# Interface edits in a nanobody designed against AhpF

The target was AhpF from Bacillota, possibly represented by a single domain. Its site comprised a helix running into a strand, neighbouring loops and a segment near the C-terminus.

Target sequence: MIQVTIPGKGTMTLKVLVLDYNGTLALDGKMFESVKDNLLQLSSFVEIHILTADTYGTVARQCKGLPVEVKVLESLDHTTEKADYLLQFNNQEIIAIGNGANDQLMLERAHLGIAVIGLEGASIQTLLSADLVVNRIEDAFGLLIVTQRLKATLRR

Starting nanobody (VHH, 123 residues): EVQLVESGGGVVQPGGSLRLSCAASGFIISNHSNYWYRQAAGIERELIASINRAGNTFYVDSVKGRFTISRDNSENTMYLQMNSLRAEDTGLYYCASLVFDDDDGYITFEKYWGQGTLVTVSS

Predicted structure:
Amino acid sequence: MIQVTIPGKGTMTLKVLVLDYNGTLALDGKMFESVKDNLLQLSSFVEIHILTADTYGTVARQCKGLPVEVKVLESLDHTTEKADYLLQFNNQEIIAIGNGANDQLMLERAHLGIAVIGLEGASIQTLLSADLVVNRIEDAFGLLIVTQRLKATLRR
Amino acid sequence: EVQLVESGGGVVQPGGSLRLSCAASGFIISNHSNYWYRQAAGIERELIASINRAGNTFYVDSVKGRFTISRDNSENTMYLQMNSLRAEDTGLYYCASLVFDDDDGYITFEKYWGQGTLVTVSS
């Protein structure tokens, strides 16, 4: 788990990390090596789930060697399906990270929602639904690894 | 002074069992994440099983249901119980640990590897 006490907000105890793939973890279907290293490190503390529309093993191949669960989205309504995926967990233990319009409900539902602008940009509605916005995915992982940054950003 | 030492490799018939051990020194093994990797000839080293500090386990599909990762805190040792062994399980098995240090909310990571132990599954 990741536990952080934020002055003015209380203590968060986070156990599950849910990530969108395209536009968040990857560019043109390829995951960055720095992302793979960060996912391995974070898997020490949290259970990691990657949500993707990818119907062929590109994501599975990219996640080879990582202790992560991959969910291939099956419905026509990915926005609802991503948010509904969180229902199997305790809502107060969830971190969600995304960038696109279909991440809006997932980030709103998660206890800690992080929007990543990235190279593709981010949906305005998704930015407004998040608790935090970062420029790059590595910066989102940095908040979770170096939790003093998370505390500094959210303290009141 | 951090070390990981594997043992328990050997030659076994198909359908047989082996238990690999990974003895840790210089850190408490249950406080960190621990891994078993496998390297077959001509193939890159692949993660096959892991256990994190919360006790959450992960297995790749090819070993799920046959292999079990565990830890014994009193021996400071991680194990891989391998059942129903197949010829494709032949390879060099490495343990690894991702050891972190939490210095006042600043967490750093260092990965340590064992030397490897050879498992041969043949008749």

All structures and binding effects described here were predicted computationally, and none was measured. Numbering is sequential along each chain and follows no antibody scheme.

In the starting model, the binder's three CDRs gathered around target residues Leu40 to Phe45. Binder Leu47 and Phe58 lay against the target loop containing Pro67, while CDR3 extended to target Val146 and Gln148. Each candidate was built from, and compared with, the best design so far, termed the template.

## Ser33 to Arg

The binder was modified through Ser33 to Arg, and its predicted affinity fell sharply. In CDR1, serine had touched and hydrogen-bonded to target Ser44, whereas the arginine candidate could not be placed reliably. A long, charged side chain probably did not fit so close to the target helix.

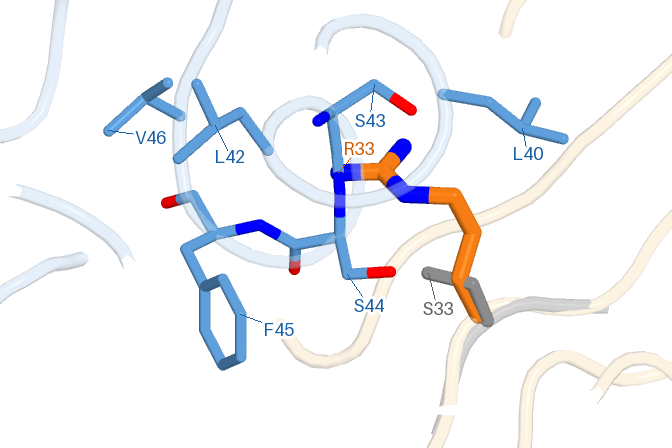
Ser33 to Arg is laid onto the template's pose beside target Leu40 and Leu42 to Val46, with the old side chain gray, the new one orange and target residues blue. In every panel, a dashed line is a polar contact in that particular model; the discussion ignores those that don't recur across predictions.

## Asn52 to Thr, Asp104 to Gln and Lys111 to Ile

Under Asn52 to Thr, Asp104 to Gln and Lys111 to Ile, the modelled interface became weaker. Asn52 had hydrogen-bonded to the backbone of target Ser43, the Asp104 backbone had bonded to target Gln148, and Lys111 had grazed target Leu40. No dependable pose emerged. Threonine may have lacked asparagine's reach, but the edits were not separated.

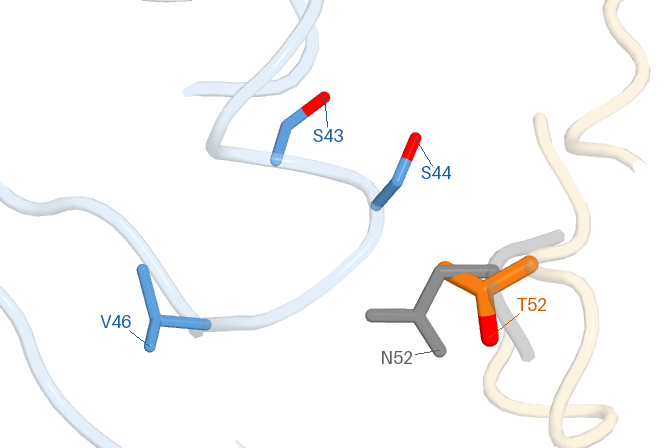
Asn52 to Thr is shown with target Ser43, Ser44 and Val46.

## Phe58 to Trp, Phe100 to Asp and Phe109 to His

Adding Phe58 to Trp, Phe100 to Asp and Phe109 to His was predicted to weaken binding. Trp58 traded target Leu66 for Val68, bonding to its backbone. In CDR3, Asp100 and His109 largely gave up target Phe45. Binder Arg53 gained contact with target Ser44, while Asp104 lost its bond to target Gln148. Removing aromatic cover from Phe45 plausibly outweighed the gains.

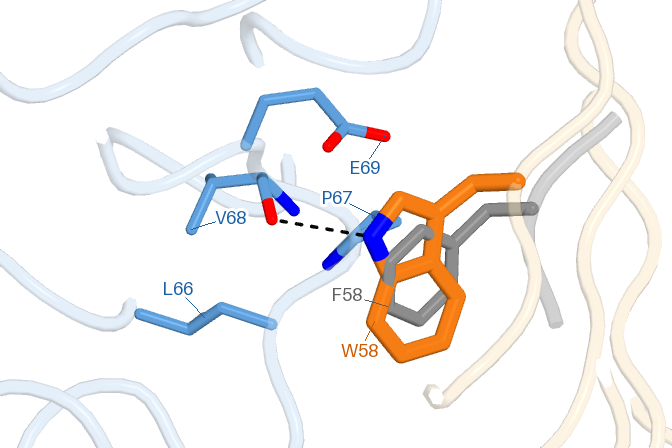
Phe58 to Trp is shown with target Leu66, Pro67, Val68 and Glu69.

## Ser33 to Gln, Arg53 to Trp and Phe109 to Leu

The candidate carrying Ser33 to Gln, Arg53 to Trp and Phe109 to Leu looked, in the model, like a far worse binder than the template. The original residues had met target Gln41, Ser44 and Phe45, but the new arrangement was uncertain. Crowding at position 33 was one possible cause among several.

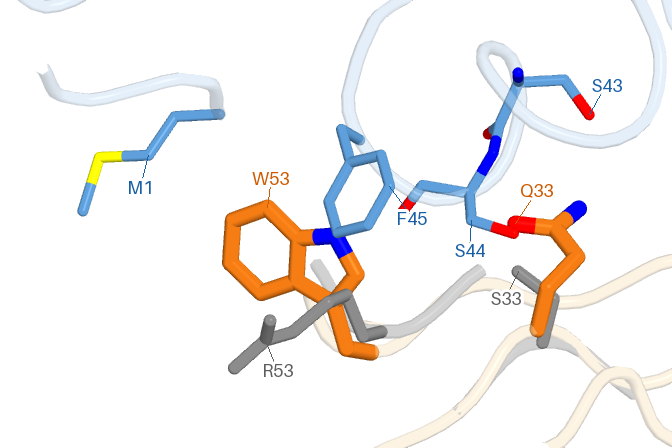
Arg53 to Trp and Ser33 to Gln are laid onto the template's pose near target Met1, Ser43, Ser44 and Phe45.

## Phe58 to Thr and Phe109 to Gln

With Phe58 to Thr and Phe109 to Gln, computed affinity dropped steeply. Phe58 had covered target Leu66 and Pro67, and Phe109 target Gln41 and Phe45. The smaller, polar replacements gave no trustworthy pose, perhaps because separate hydrophobic patches were disrupted at once.

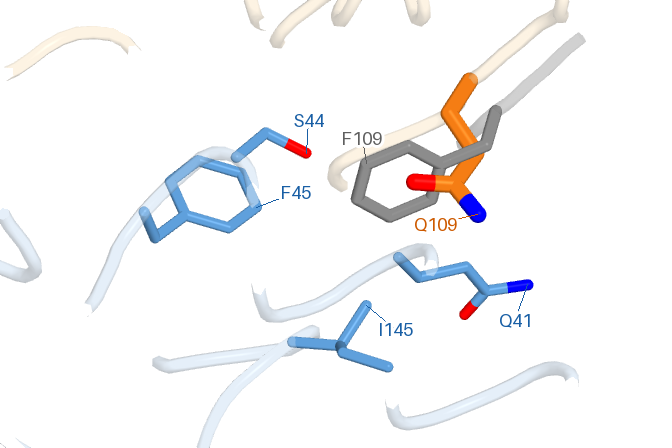
Phe109 to Gln is shown with target Gln41, Ser44, Phe45 and Ile145.

## Phe58 to Glu

Under Phe58 to Glu alone, the predicted interface became much weaker. The ring's contact with target Leu66 and Pro67 gave way to an unresolved complex. A carboxylate is costly to bury against nonpolar side chains, which suggested that this CDR2 position served as a hydrophobic anchor.

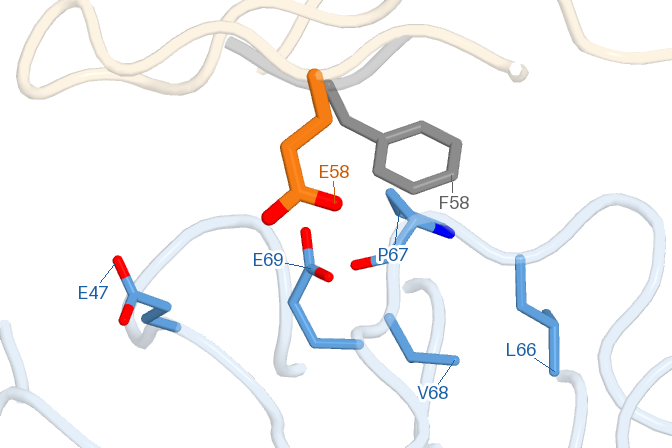
Phe58 to Glu is laid onto the template's pose beside target Glu47 and Leu66 to Glu69.

## Ser33 to Tyr, Leu98 to His and Phe100 to Leu

Introducing Ser33 to Tyr, Leu98 to His and Phe100 to Leu was expected to make binding far weaker. These positions had contacted target Ser44, Gln41 and Phe45, respectively, and their new contacts could not be assigned. The result again fitted a shortage of room at position 33, although the CDR3 edits may have contributed.

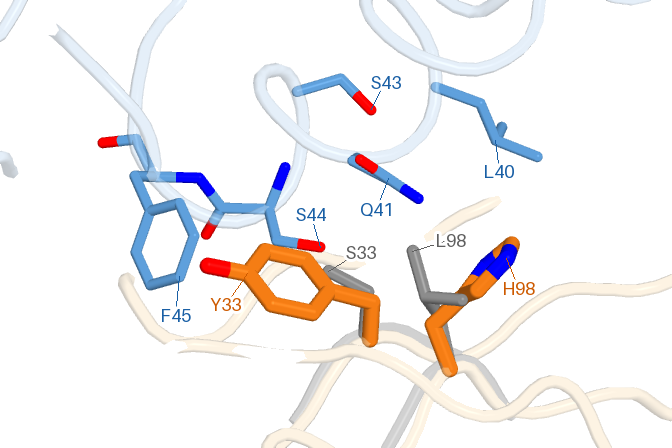
Ser33 to Tyr and Leu98 to His are laid onto the template's pose near target Leu40, Gln41 and Ser43 to Phe45.

## Arg53 to Thr

The Arg53 to Thr candidate was predicted to be a far better binder and became the template. Arginine had rested against target Phe45. Threonine instead formed a backbone-to-backbone hydrogen bond with target Ser44 and also bonded to that backbone through its side chain. A short residue bearing a hydroxyl probably let CDR2 settle against the helix end without the cost of immobilising a flexible arginine.

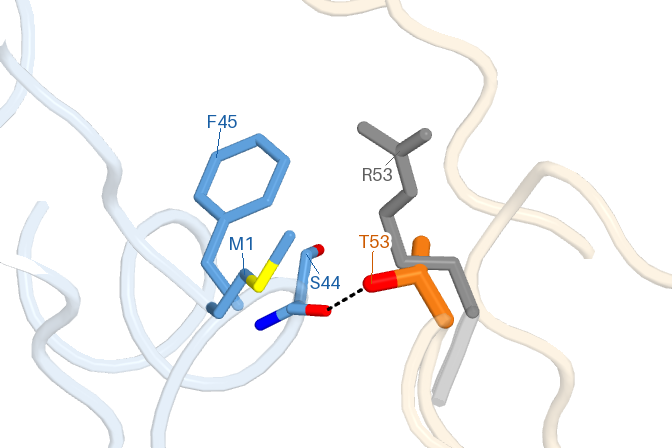
Arg53 to Thr is shown with target Met1, Ser44 and Phe45.

## Phe109 to Asn

The binder was altered through Phe109 to Asn, and its modelled affinity fell. Phenylalanine had lain against target Gln41 and Phe45, whereas asparagine only brushed Gln41, with which binder Leu98 also lost contact. New contacts from Thr53 to target Phe45 and from Phe100 to target Ser44 apparently did not compensate for the missing ring.

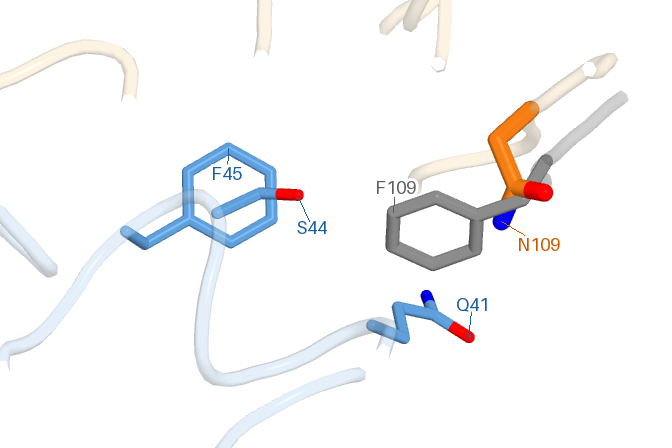
Phe109 to Asn is shown with target Gln41, Ser44 and Phe45.

## Ser50 to Phe

Under Ser50 to Phe, the computed interface weakened. The CDR2 serine had scarcely reached target Pro67, while phenylalanine pressed against both Pro67 and target Ser43. The added contact did not explain the decline.

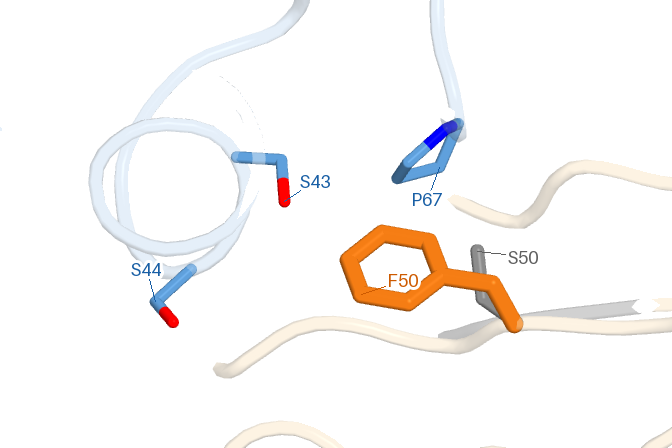
Ser50 to Phe is shown with target Ser43, Ser44 and Pro67.

## Ala54 to Leu and Tyr106 to Ile

Adding Ala54 to Leu and Tyr106 to Ile was predicted to tighten binding, and both edits were carried forward. Alanine had only skimmed target Met1, but leucine reached target Met1, Lys15 and Phe45. Tyr106 had met target Val146, whereas isoleucine found no consistent partner. The larger nonpolar surface at position 54 offered a plausible explanation, though neither edit was tested alone.

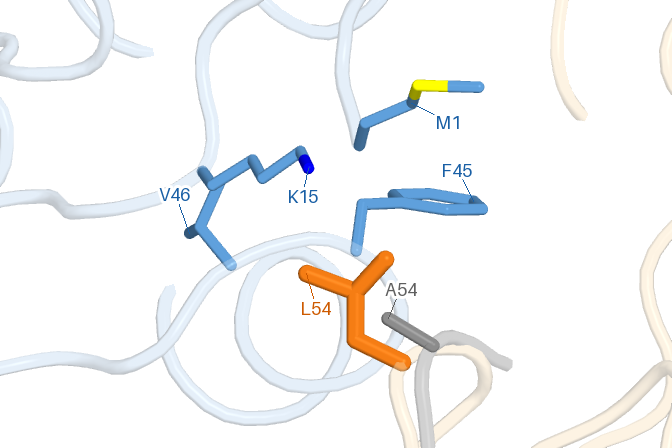
Ala54 to Leu is shown with target Met1, Lys15, Phe45 and Val46.

## Gly105 to Ile

In the model, the Gly105 to Ile candidate looked like a worse binder than the template. Glycine had lightly touched target Ile145 and Val146. Isoleucine kept only the marginal Val146 contact, although binder Ile106 now also met that residue. A β-branched side chain may have restricted a CDR3 conformation available to glycine.

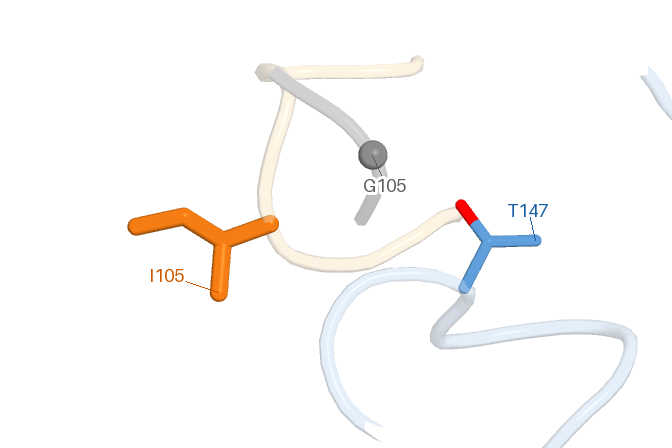
Gly105 to Ile is shown with target Thr147.

## Leu54 to Lys and Phe58 to Ile

Following Leu54 to Lys and Phe58 to Ile, predicted affinity fell greatly. Leu54 had adjoined target Met1, Lys15 and Phe45, and Phe58 had spanned target Leu66 to Val68. The candidate could not be positioned with confidence. Charge repulsion near Lys15, loss of the flat ring over Pro67, or both could have been responsible.

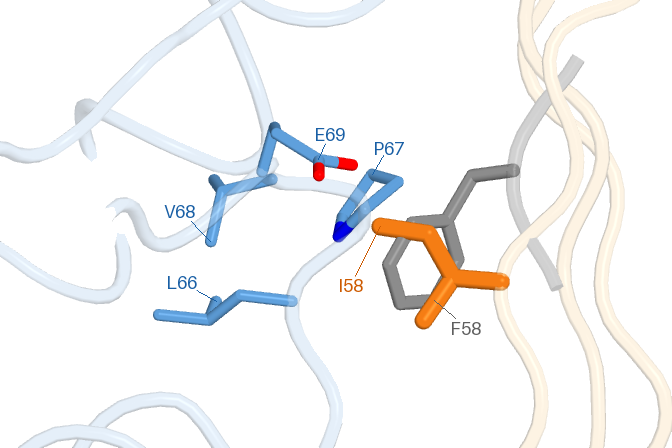
Phe58 to Ile is shown with target Leu66, Pro67, Val68 and Glu69.

## Leu98 to Asp

Under Leu98 to Asp, the modelled interface became weaker. Leucine had sat against target Leu40 and Gln41, while aspartate merely grazed target Ser44. Binder Gly105 and Ile107 gained backbone hydrogen bonds with target Thr147 and Ile145, respectively, but these seemingly did not offset the loss of nonpolar contact with the helix.

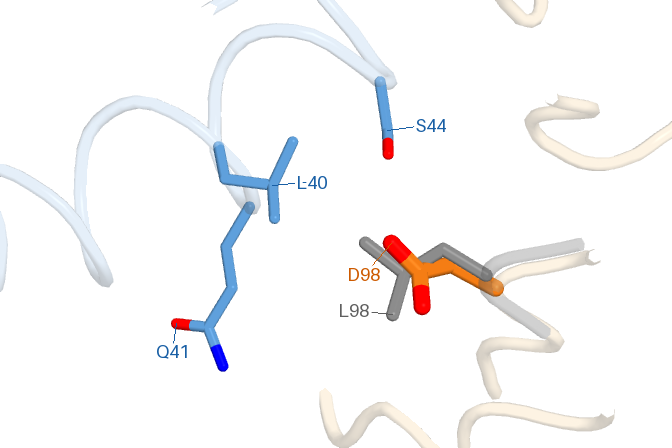
Leu98 to Asp is shown with target Leu40, Gln41 and Ser44.

## Ser33 to Gly, Leu98 to Ile and Lys111 to Met

Combining Ser33 to Gly, Leu98 to Ile and Lys111 to Met was expected to make binding tighter, and this candidate became the template. Gly33 gave up serine's hydrogen bond and most of its contact with target Ser44. Ile98 kept target Leu40 and exchanged Gln41 for Ser44, while Met111, like lysine, hardly reached Leu40.

Elsewhere, binder Tyr35 gained hydrogen bonds to target Ser43 and the Leu40 backbone, and Phe100 met target Ser44. Asn52 lost its bond to the target Ser43 backbone, and Leu54 left target Phe45. Removing the side chain at position 33 may have let its neighbours approach the helix, but no single edit could be credited.

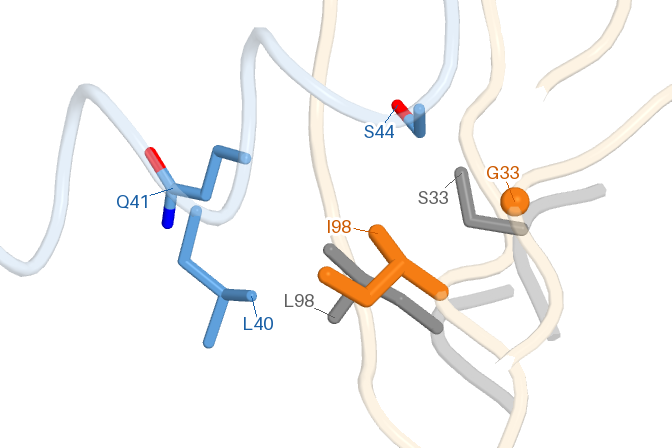
Leu98 to Ile and Ser33 to Gly are shown with target Leu40, Gln41 and Ser44.

## Leu54 to Phe and Gly105 to Val

The candidate with Leu54 to Phe and Gly105 to Val was modelled as a worse binder than the template. Position 54 extended its contact from target Lys15 to Met1, Phe45 and Val46 as well, and other CDR2 residues gained contacts with target Met1, Glu47 and Glu69.

However, Val105 lost glycine's hydrogen bonds to target Thr147. Bonds from Ile107 to target Ile145 and from Asn52 to target Val46 also disappeared, as did the contact of Ile98 with target Ser44. As with isoleucine, branching at position 105 may have distorted CDR3, although Phe54 could not be excluded as a cause.

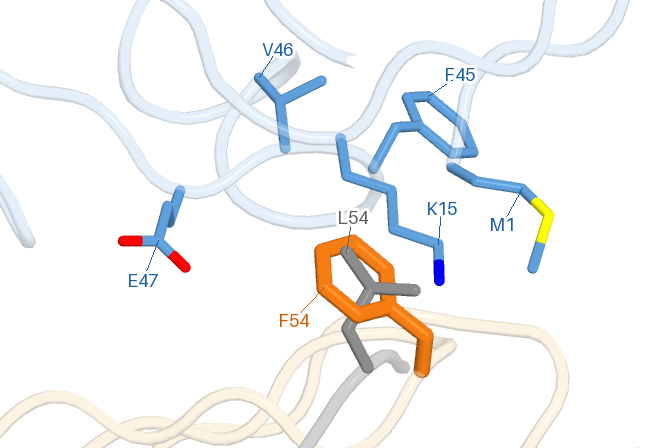
Leu54 to Phe is shown with target Met1, Lys15, Phe45, Val46 and Glu47.

## Phe109 to Leu

The binder was modified through Phe109 to Leu, and its computed affinity fell. The ring had bridged target Gln41, Phe45 and Ile145, of which leucine retained only Gln41, though binder Met111 now engaged target Leu40. Hydrophobicity alone appeared insufficient without the ring's reach and shape.

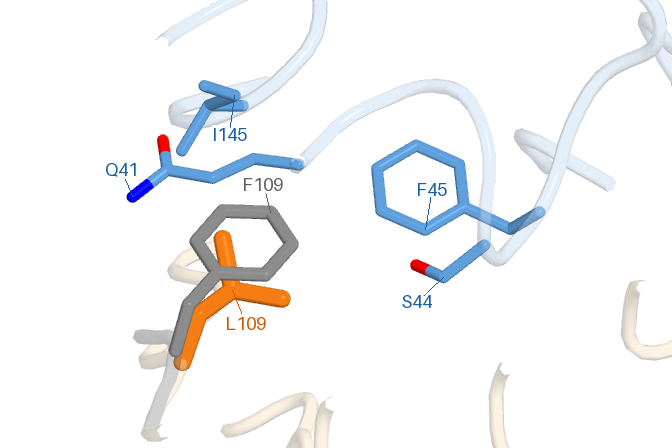
Phe109 to Leu is shown with target Gln41, Ser44, Phe45 and Ile145.

## The final design and the target's preferences

The best design carried Ser33 to Gly, Arg53 to Thr, Ala54 to Leu, Leu98 to Ile, Tyr106 to Ile and Lys111 to Met. It was predicted to bind far better than the starting nanobody, with a confidently modelled interface.

Final sequence: EVQLVESGGGVVQPGGSLRLSCAASGFIISNHGNYWYRQAAGIERELIASINTLGNTFYVDSVKGRFTISRDNSENTMYLQMNSLRAEDTGLYYCASIVFDDDDGIITFEMYWGQGTLVTVSS

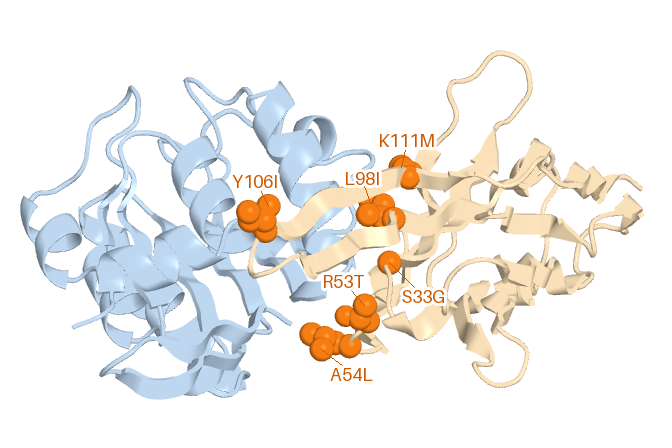
The whole final complex is shown with the target pale blue, the binder pale orange and side chains that differ from the start as orange spheres.

The predictions favored aromatic cover of the target's nonpolar patches. Binder Phe58, beside framework Leu47, covered the loop around target Pro67, while Phe100, Ile107 and Phe109 surrounded target Phe45. Every candidate replacing one of these binder phenylalanines fared worse, though only positions 58 and 109 were tested alone. Aliphatic side chains appeared to suit binder position 98, against target Leu40, and position 54, beside target Lys15.

The models also favored hydrogen bonds to the target backbone, most clearly from Thr53 to target Ser44. Binder Tyr35 and Asn52 bonded to target Leu40 and Val46, and the CDR3 backbone at positions 104, 105 and 107 engaged target Gln148, Thr147 and Ile145, respectively. Glycine was preferred at binder position 105, and a very small residue at 33. The predictions argued against bulk at binder positions 33 and 50, acidic residues at 58 and 98, β-branching at 105 and anything smaller than phenylalanine at 109.